Researcher: The target is a cyanovirin-N domain-containing protein from Agaricomycetes fungi, possibly just one domain of it. The site combines strands, loops and part of a helix, and the binder is a nanobody.

The target sequence is: MKFFTASLLSLSAVVLSVMGSTIPPATWTRIEDVSSEVNGNITALEKRGGPEYVTCYNSGTKIDRAPSVTCIDNFCASVFGTRLAPGQTVALRYYWGSFTILLSAQAINGCSWSIDKNCNRLLRKPLDECNTRGENGKQGGYVTDLCGQWRYDPGSNGSDE

The starting nanobody is: QVQLVESGGGSVQAGGSLRLSCAASGYTSIIKTMGWFRQAPGKEREGVAALRVISGRTYYADSVKGRFTVSLDNAKNTVYLQMNSLKPEDTALYYCAASKEILLDRFNPDSYDYWGQGTQVTVSA

Backbone model:
């Protein structure tokens, strides 16, 4: 059993670096960790339920659905089981050629909880419930319930680390 | 269960280098953070370096920043600590540690769930 890391994709990035080519990358080339840097106060975990409200972004970078799905799948597999104390966020920014994809899960309203198998479903809600004019042109959003906020946020790739 | 086994310790003169290895086995997919700690005689165990597995993001204590590098070989389930420009005050028993948490006080030993047996590093003047 191997650790979940970004190292799985390093070979793909090298293969896709072809001078003079317009071939888009097949996957992300880098992950940036922008999670909280906190000593969490862990309280009893509260049941997570109730209505899920999707909020859509109305401006910003628009990208295709397929890269977004790939990143969401990787994010949720990587962060499964992570415990979030109140206010804590686990967040990864995926660099994919000319754009980025920021994915996050945050504990809100004084709650604490652990990321479970609903991660993929919840992040896909803003992916698929926002920007419904066709399969692509995804601009992102977030879903909020009583105790959590899950964010999918495409961005422009202008920065190097 | 998760088992951690350190290796690569030894004796070296000041200014030298050593590379420690920490091989992880068992249910390693639950490990989200790896840490290196050290304990010199008569002192408390202190954090040296840490790595978040999901991203490879690294953290260093001020006393070792710029001299030590932590890295991960995921194919081998092994974390390394490259120690350069070693000083006599780096002499200690070095421990590898692992946590199931991503968001933790990474230089607090109480944040870690699994520990290795330790490997001795001795730096002579």
């Amino acid at each position: 059993m191997k650790f979940f890391t970004a190292s799985l994709l390093s070979l793909s990035a090298v293969v896709l670096s072809v001078m003079g080519s317009t071939i888009p990358p097949a996957t992300w080339t880098r992950i940036e960790d922008v999670s909280s840097e906190v000593n969490g106060n862990i309280t009893a975990l509260e049941k997570r339920g109730g209505p899920e409200y999707v909020t859509c972004y109305n401006s910003g970078t628009k990208i295709d659905r397929a890269p977004s799905v790939t990143c969401i799948d990787n994010f949720c597999a990587s962060v499964f089981g992570t415990r979030l104390a109140p206010g804590q966020t686990v967040a990864l920014r995926y660099y994919w050629g000319s754009f980025t994809i920021l994915l996050s899960a945050q504990a809100i309203n004084g709650c604490s909880w652990s990321i479970d198998k609903n991660c993929n479903r919840l992040l896909r809600k803003p992916l698929d419930e926002c920007n419904t004019r066709g399969e692509n042109g995804k601009q992102g959003g977030y879903v909020t319930d009583l105790c959590g906020q899950w964010r999918y946020d495409p961005g422009s790739n202008g920065s190097d680390e | 269960q998760v088992q951690l086994v350190e290796s690569g310790g030894g004796s070296v003169q000041a200014g030298g280098s050593l590379r420690l290895s920490c091989a992880a086995s068992g249910y390693t997919s639950i490990i989200k953070t790896m840490g290196w700690f050290r304990q010199a005689p008569g002192k408390e165990r202190e954090g040296v370096a840490a790595l978040r597995v999901i991203s490879g993001r690294t953290y260093y204590a001020d006393s070792v920043k710029g001299r030590f590098t932590v890295s991960l070989d995921n194919a081998k389930n092994t974390v390394y600590l490259q120690m350069n420009s070693l000083k006599p005050e780096d002499t200690a028993l070095y421990y590898c540690a692992a946590s199931k948490e991503i968001l933790l006080d990474r230089f607090n030993p109480d944040s870690y769930d699994y520990w290795g047996q330790g490997t001795q590093v001795t730096v002579s003047a």

Modeller: Every structure and binding verdict here comes from prediction, with nothing measured. Numbering runs sequentially along each chain, without an antibody scheme. Replacements are always in the nanobody, and each design is compared with the working design, the best so far.

Researcher: Take S55V, in CDR2. The serine hydrogen-bonds to target D33 and rests against it.

Modeller: The modelled interface deteriorates sharply, and no reliable pose emerges. Valine has no hydroxyl to offer the carboxylate, so it probably leaves a greasy group where the aspartate needs a polar partner.

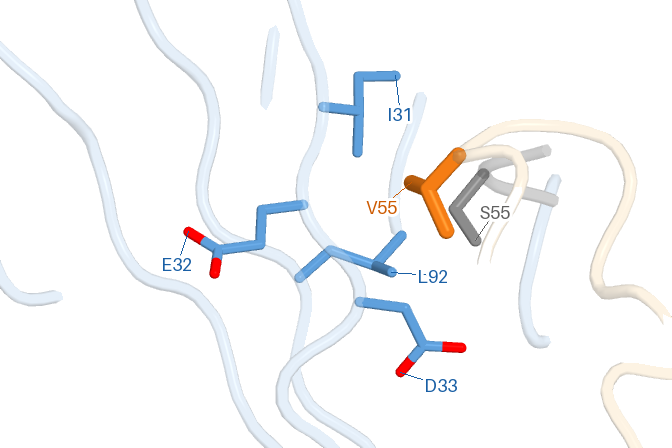
S55V near target I31, D33 and L92, with the old side chain gray, the new one orange and target residues blue. Dashes in these pictures mark polar contacts in a single prediction; the text follows the consensus of the predictions, so the two can differ.

Researcher: Next door, I54 lies against target S78 and L92. What does I54L do?

Modeller: It is less likely to bind, by the model, and its placement is uncertain. Leucine is equally large and hydrophobic but branches farther from the backbone, which suggests that shape matters here.

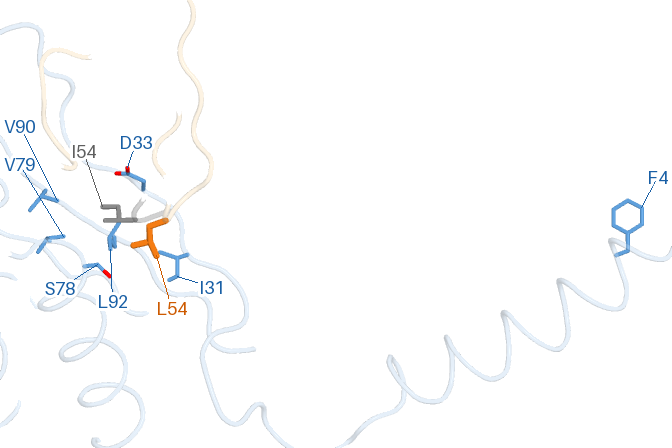
I54L with target I31, S78, V79 and L92.

Researcher: R52, also in CDR2, forms salt bridges with target D33 and E37 and a hydrogen bond to the S36 backbone. And R52Y?

Modeller: That brings a large deterioration, with no dependable model of the complex. A neutral aromatic ring is presumably a poor substitute for a charged guanidinium group on this acidic stretch.

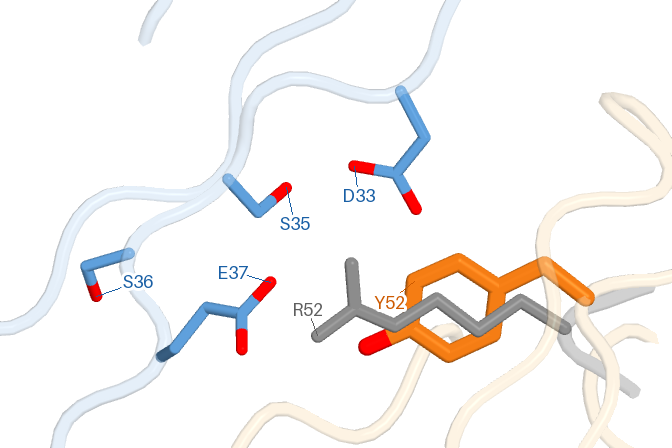
R52Y beside target D33, S36 and E37.

Researcher: In CDR1, K32 hydrogen-bonds to the backbone of target S78, in the helix. What about K32G?

Modeller: The modelled interface deteriorates, and the pose is left in doubt. Glycine has no side chain to reach the helix, and it may also loosen the binder's loop.

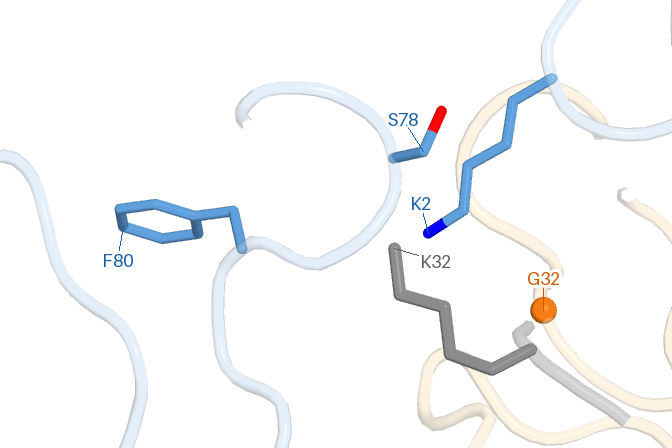
K32G near target S78 and F80.

Researcher: T28S is also in CDR1, where the threonine has no lasting contact with the target.

Modeller: The prediction is essentially unchanged. Serine makes no lasting contact either, so the missing methyl seems to matter little. The starting nanobody remains the working design.

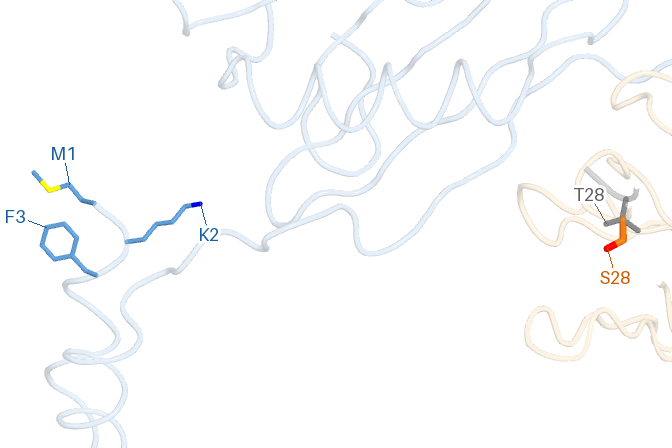
T28S with target M1, K2 and F3.

Researcher: How does S55R fare, replacing the serine that bonds to target D33?

Modeller: By the model it is far less likely to bind, and it finds no convincing pose. Arginine could pair with an aspartate in principle, but it is probably too long for a spot that serine fills at close range.

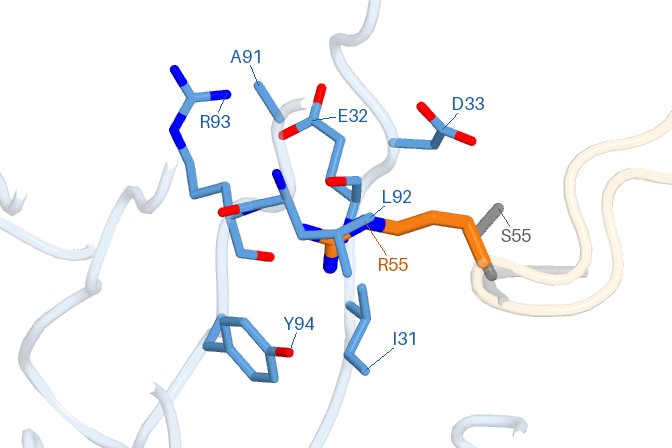
S55R laid onto the earlier design's pose, near target D33, L92 and Y94.

Researcher: Consider R52Y/I54G/R57Y. R52 pairs with target D33 and E37, and I54 touches S78 and L92. R57, another CDR2 residue, bonds to the D33 backbone and pairs with E37.

Modeller: The modelled interface deteriorates severely, leaving no trustworthy contacts to read. Two positive charges and a hydrophobic side chain go at once. R52Y is already damaging alone, so the cost of the other two is unknown.

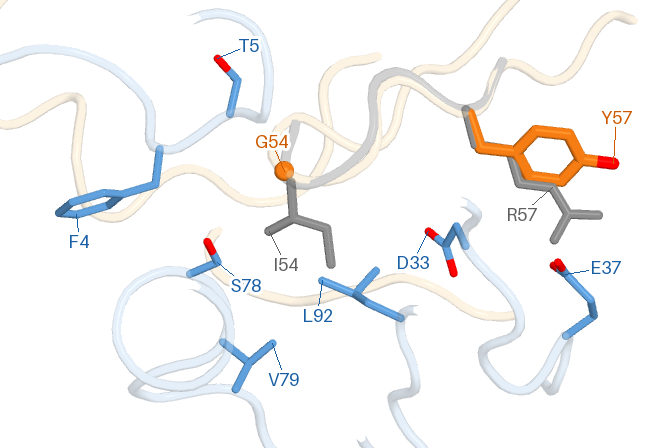
R57Y and I54G laid onto the earlier design's pose, with target D33, E37, S78 and L92.

Researcher: What of I54F/S55I/I102P? I54 meets target S78 and L92, S55 bonds to D33, and I102 in CDR3 sits against V79 and V90.

Modeller: This design is much less likely to bind, by the model, and has no settled pose. Isoleucine at 55 lacks the hydroxyl, as valine does. The ring at 54 may crowd its site and proline may distort CDR3, but these effects cannot be separated.

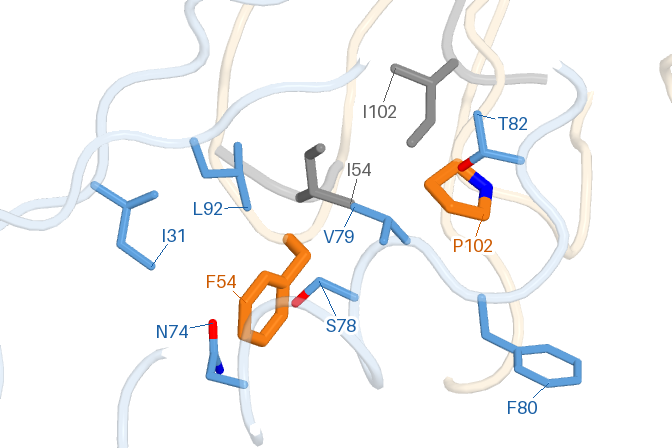
I54F and I102P with target I31, S78, V79, T82 and L92.

Researcher: In CDR3, D105 leans on target N39. What happens with D105T?

Modeller: The modelled interface improves, and this becomes the working design. T105 only grazes target N39, G40 and Q88. Elsewhere, K32 gains a hydrogen bond to the target's A77 backbone and contact with S78, while I54 trades target S78 for I31. R52 and binder E101 lose their bonds to the backbones of target S36 and R83, respectively. Threonine's own contacts hardly explain the gain, though removing a negative charge near an acidic target loop may help.

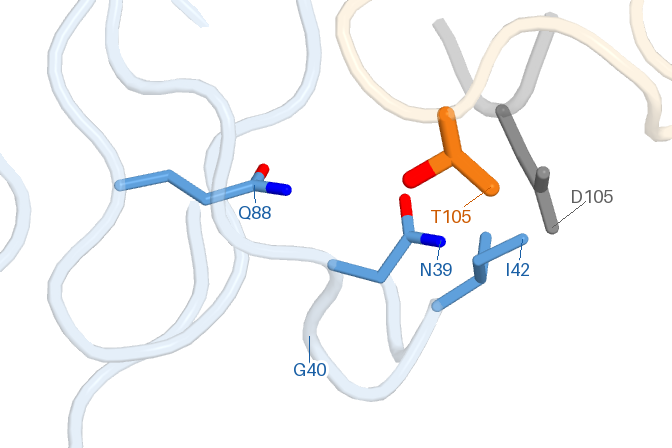
D105T, with the old binder laid onto the new pose, near target N39, G40 and Q88.

Researcher: In this working design, R52 lies against target D33 and forms a salt bridge with it. What does R52K give?

Modeller: A steep deterioration of the modelled interface, with no credible pose. Lysine keeps the charge, so charge alone appears insufficient. Together with the tyrosine result, this points to arginine's reach and its flat group of several hydrogen-bond donors.

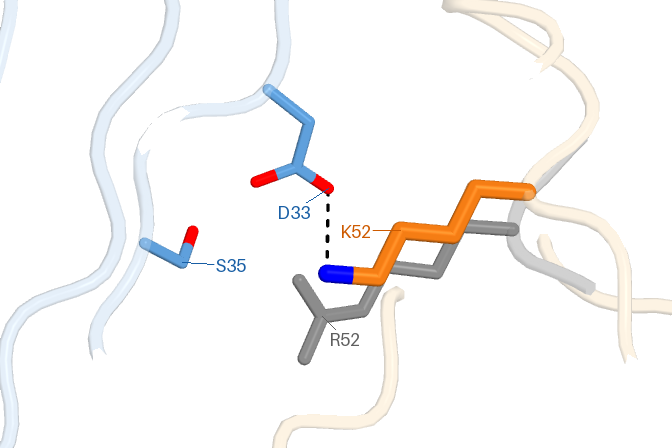
R52K beside target D33 and S35.

Researcher: E101, in CDR3, touches target G81 and forms a salt bridge with R83. And E101I?

Modeller: The design is more likely to bind, by the model, so the replacement joins D105T in the working design. I101 keeps the G81 contact without the salt bridge, and T105 now settles against target G40. An exposed ion pair often contributes little because water competes for both charges, and a nonpolar side chain may cover the glycine better.

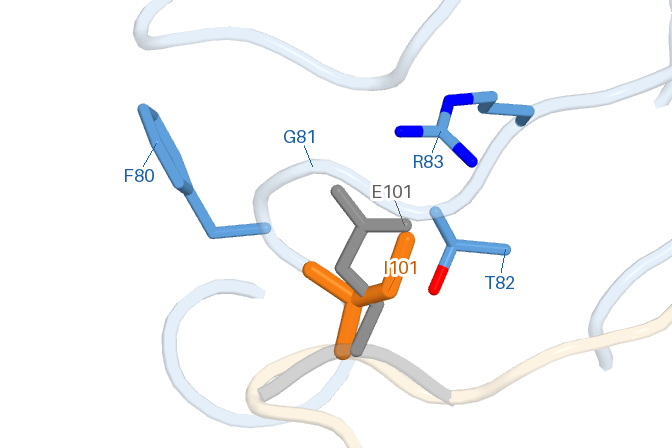
E101I with target F80, G81 and R83.

Researcher: Now Y59A/I102V/S111R. Y59 in CDR2 just brushes target E37, and S111 in CDR3 brushes R83. I102 contacts S78 and V79, and its backbone bonds to T82.

Modeller: Here the modelled interface deteriorates. A59 has no stable contact, V102 keeps only the backbone bond, and R111 puts a positive charge near target R83. Binder L104 gains contact with target L84, and T105 bonds to Q88 but stops resting on G40. Reduced packing and charge repulsion are both plausible causes, and neither is isolated.

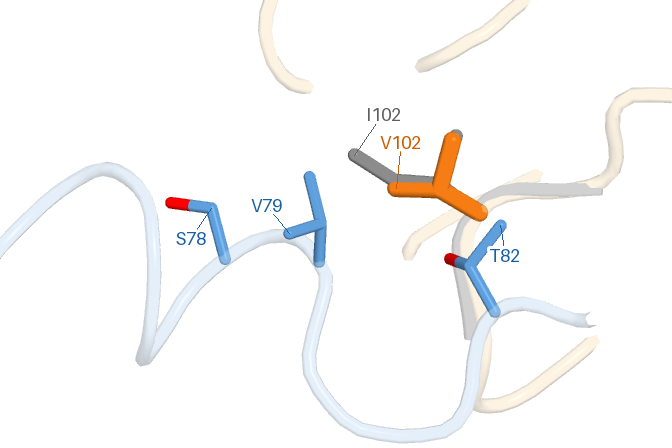
I102V with target S78, V79 and T82.

Researcher: What about S55I/L104E/S111H? S55 bonds to target D33, L104 in CDR3 nestles against T82, Q88 and V90, and S111 is in slight contact with R83.

Modeller: Binding becomes far less likely, by the model, and the complex cannot be placed reliably. The hydroxyl at 55 is gone, and glutamate brings a charge to a partly hydrophobic strand surface. Either could be costly, while histidine's part is unclear.

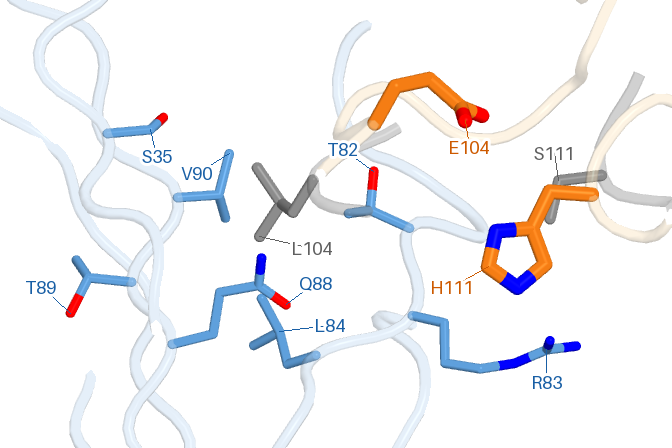
L104E and S111H with target T82, R83, Q88 and V90.

Researcher: I102F/R106P/N108D lies wholly in CDR3. I102 touches target S78 and V79 and bonds through its backbone to T82. R106 has a salt bridge with E37, and N108 has no persistent contact.

Modeller: The modelled interface improves, and all three enter the working design. The pose shifts. F102 keeps the T82 bond and spreads across target D33, V79, V90 and L92, while P106 and D108 make no steady contacts. L104 picks up target L84, and K32 and T105 lose their bonds to the backbones of target S78 and G40, respectively. The ring plausibly fills the hydrophobic patch better, and proline may stiffen the loop, but no single replacement can take the credit.

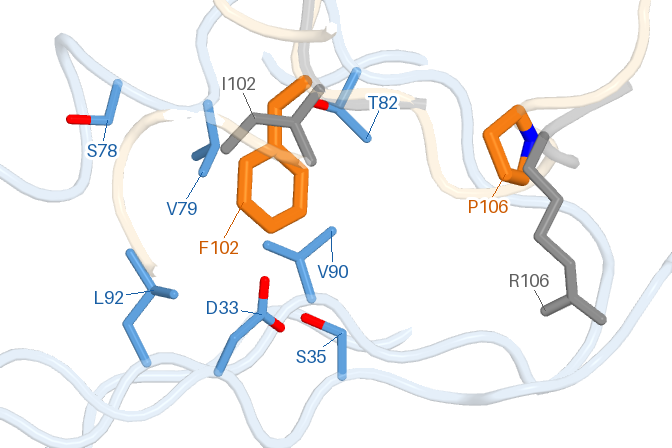
I102F and R106P with target D33, V79, T82, V90 and L92.

Researcher: Take K32R/I54E/F102L. K32 bonds to the target's A77 backbone and touches S78, I54 sits on target I31 and L92, and F102 covers D33, V79, V90 and L92.

Modeller: The model makes this design much less likely to bind. R32 preserves the lysine's contacts, but E54 only skims target I31, N74 and S78, and L102 retains just the backbone bond to T82. S55 loses its hydrogen bond to D33, although Y59 gains contact with E37. The likeliest explanation is the loss of hydrophobic packing at 54 and 102 together.

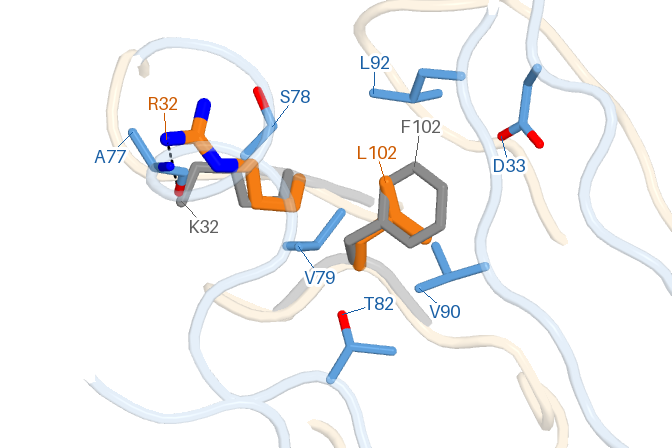
F102L and K32R with target A77, S78, V79, V90 and L92.

Researcher: And I54R/S55T/L104F? I54 contacts target I31 and L92, S55 bonds to D33, and L104 rests on T82, L84, Q88 and V90.

Modeller: The modelled interface deteriorates greatly. R54 touches target I31 and S78 and hydrogen-bonds to N74 and S78, but leaves L92. T55 keeps the D33 bond. F104 meets S36, L84, Q88 and T89, giving up T82 and V90. R52 gains packing against D33 as F102 loses it. The new polar bonds may not repay the lost contacts with L92 and V90, though the blame cannot be assigned to one replacement.

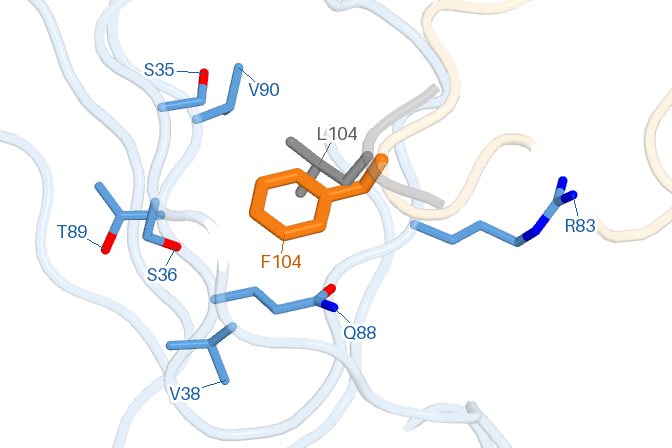
L104F with target S36, Q88, T89 and V90.

Researcher: What does L104I do, given the leucine's contacts with target T82, L84, Q88 and V90?

Modeller: The modelled interface holds about level, and the working design keeps leucine. I104 still meets T82, Q88 and V90, exchanging L84 for E37. This position seems to tolerate either branching pattern in an aliphatic side chain of this size.

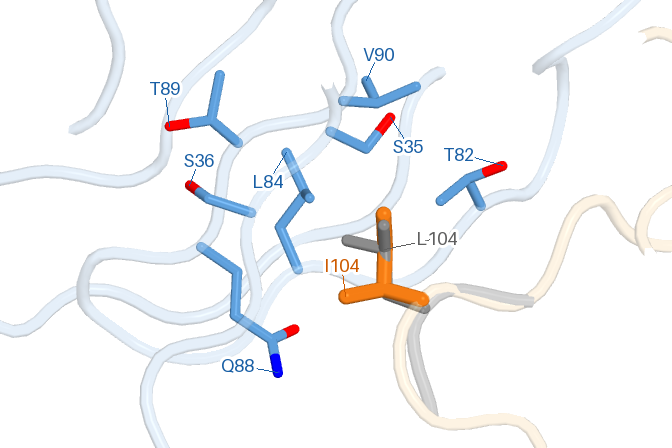
L104I with target T82, L84, Q88 and V90.

Researcher: Which design comes out best overall?

Modeller: The one carrying E101I/I102F/D105T/R106P/N108D, all in CDR3. By the model it is far more likely to bind than the starting nanobody, and its interface is predicted with confidence.

Its sequence is: QVQLVESGGGSVQAGGSLRLSCAASGYTSIIKTMGWFRQAPGKEREGVAALRVISGRTYYADSVKGRFTVSLDNAKNTVYLQMNSLKPEDTALYYCAASKIFLLTPFDPDSYDYWGQGTQVTVSA

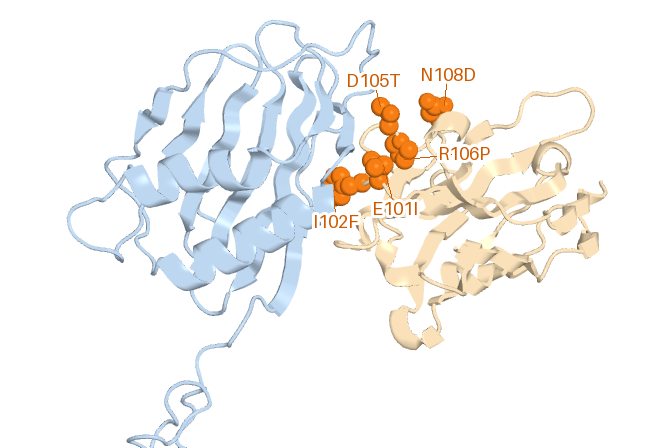
The whole final complex, with the target pale blue, the binder pale orange and side chains that differ from the start as orange spheres.

Researcher: So what does this target want from a binder?

Modeller: The predictions favor a polar grip on target D33 next to a hydrophobic contact area. In CDR2, that means arginine at 52 for the salt bridge, a small hydroxyl side chain at 55, and isoleucine at 54 against target I31 and L92. R57 also pairs with D33 and E37, though it is never replaced alone. In CDR1, K32 reaches the helix at target A77 and S78.

In CDR3, they favor uncharged residues over the original acids at 101 and 105, with isoleucine on target G81 and threonine by N39. The best design has phenylalanine at 102 across target V79, V90 and L92, supported as part of a trio with P106 and D108. Leucine or isoleucine suits 104.

The predictions argue against lysine or tyrosine at 52, nonpolar or long side chains at 55, leucine at 54 and glycine at 32. With less certainty, since these appear only in combinations, they also disfavor charges at 54 or 104, smaller side chains at 102, a ring at 104 and a positive charge facing target R83.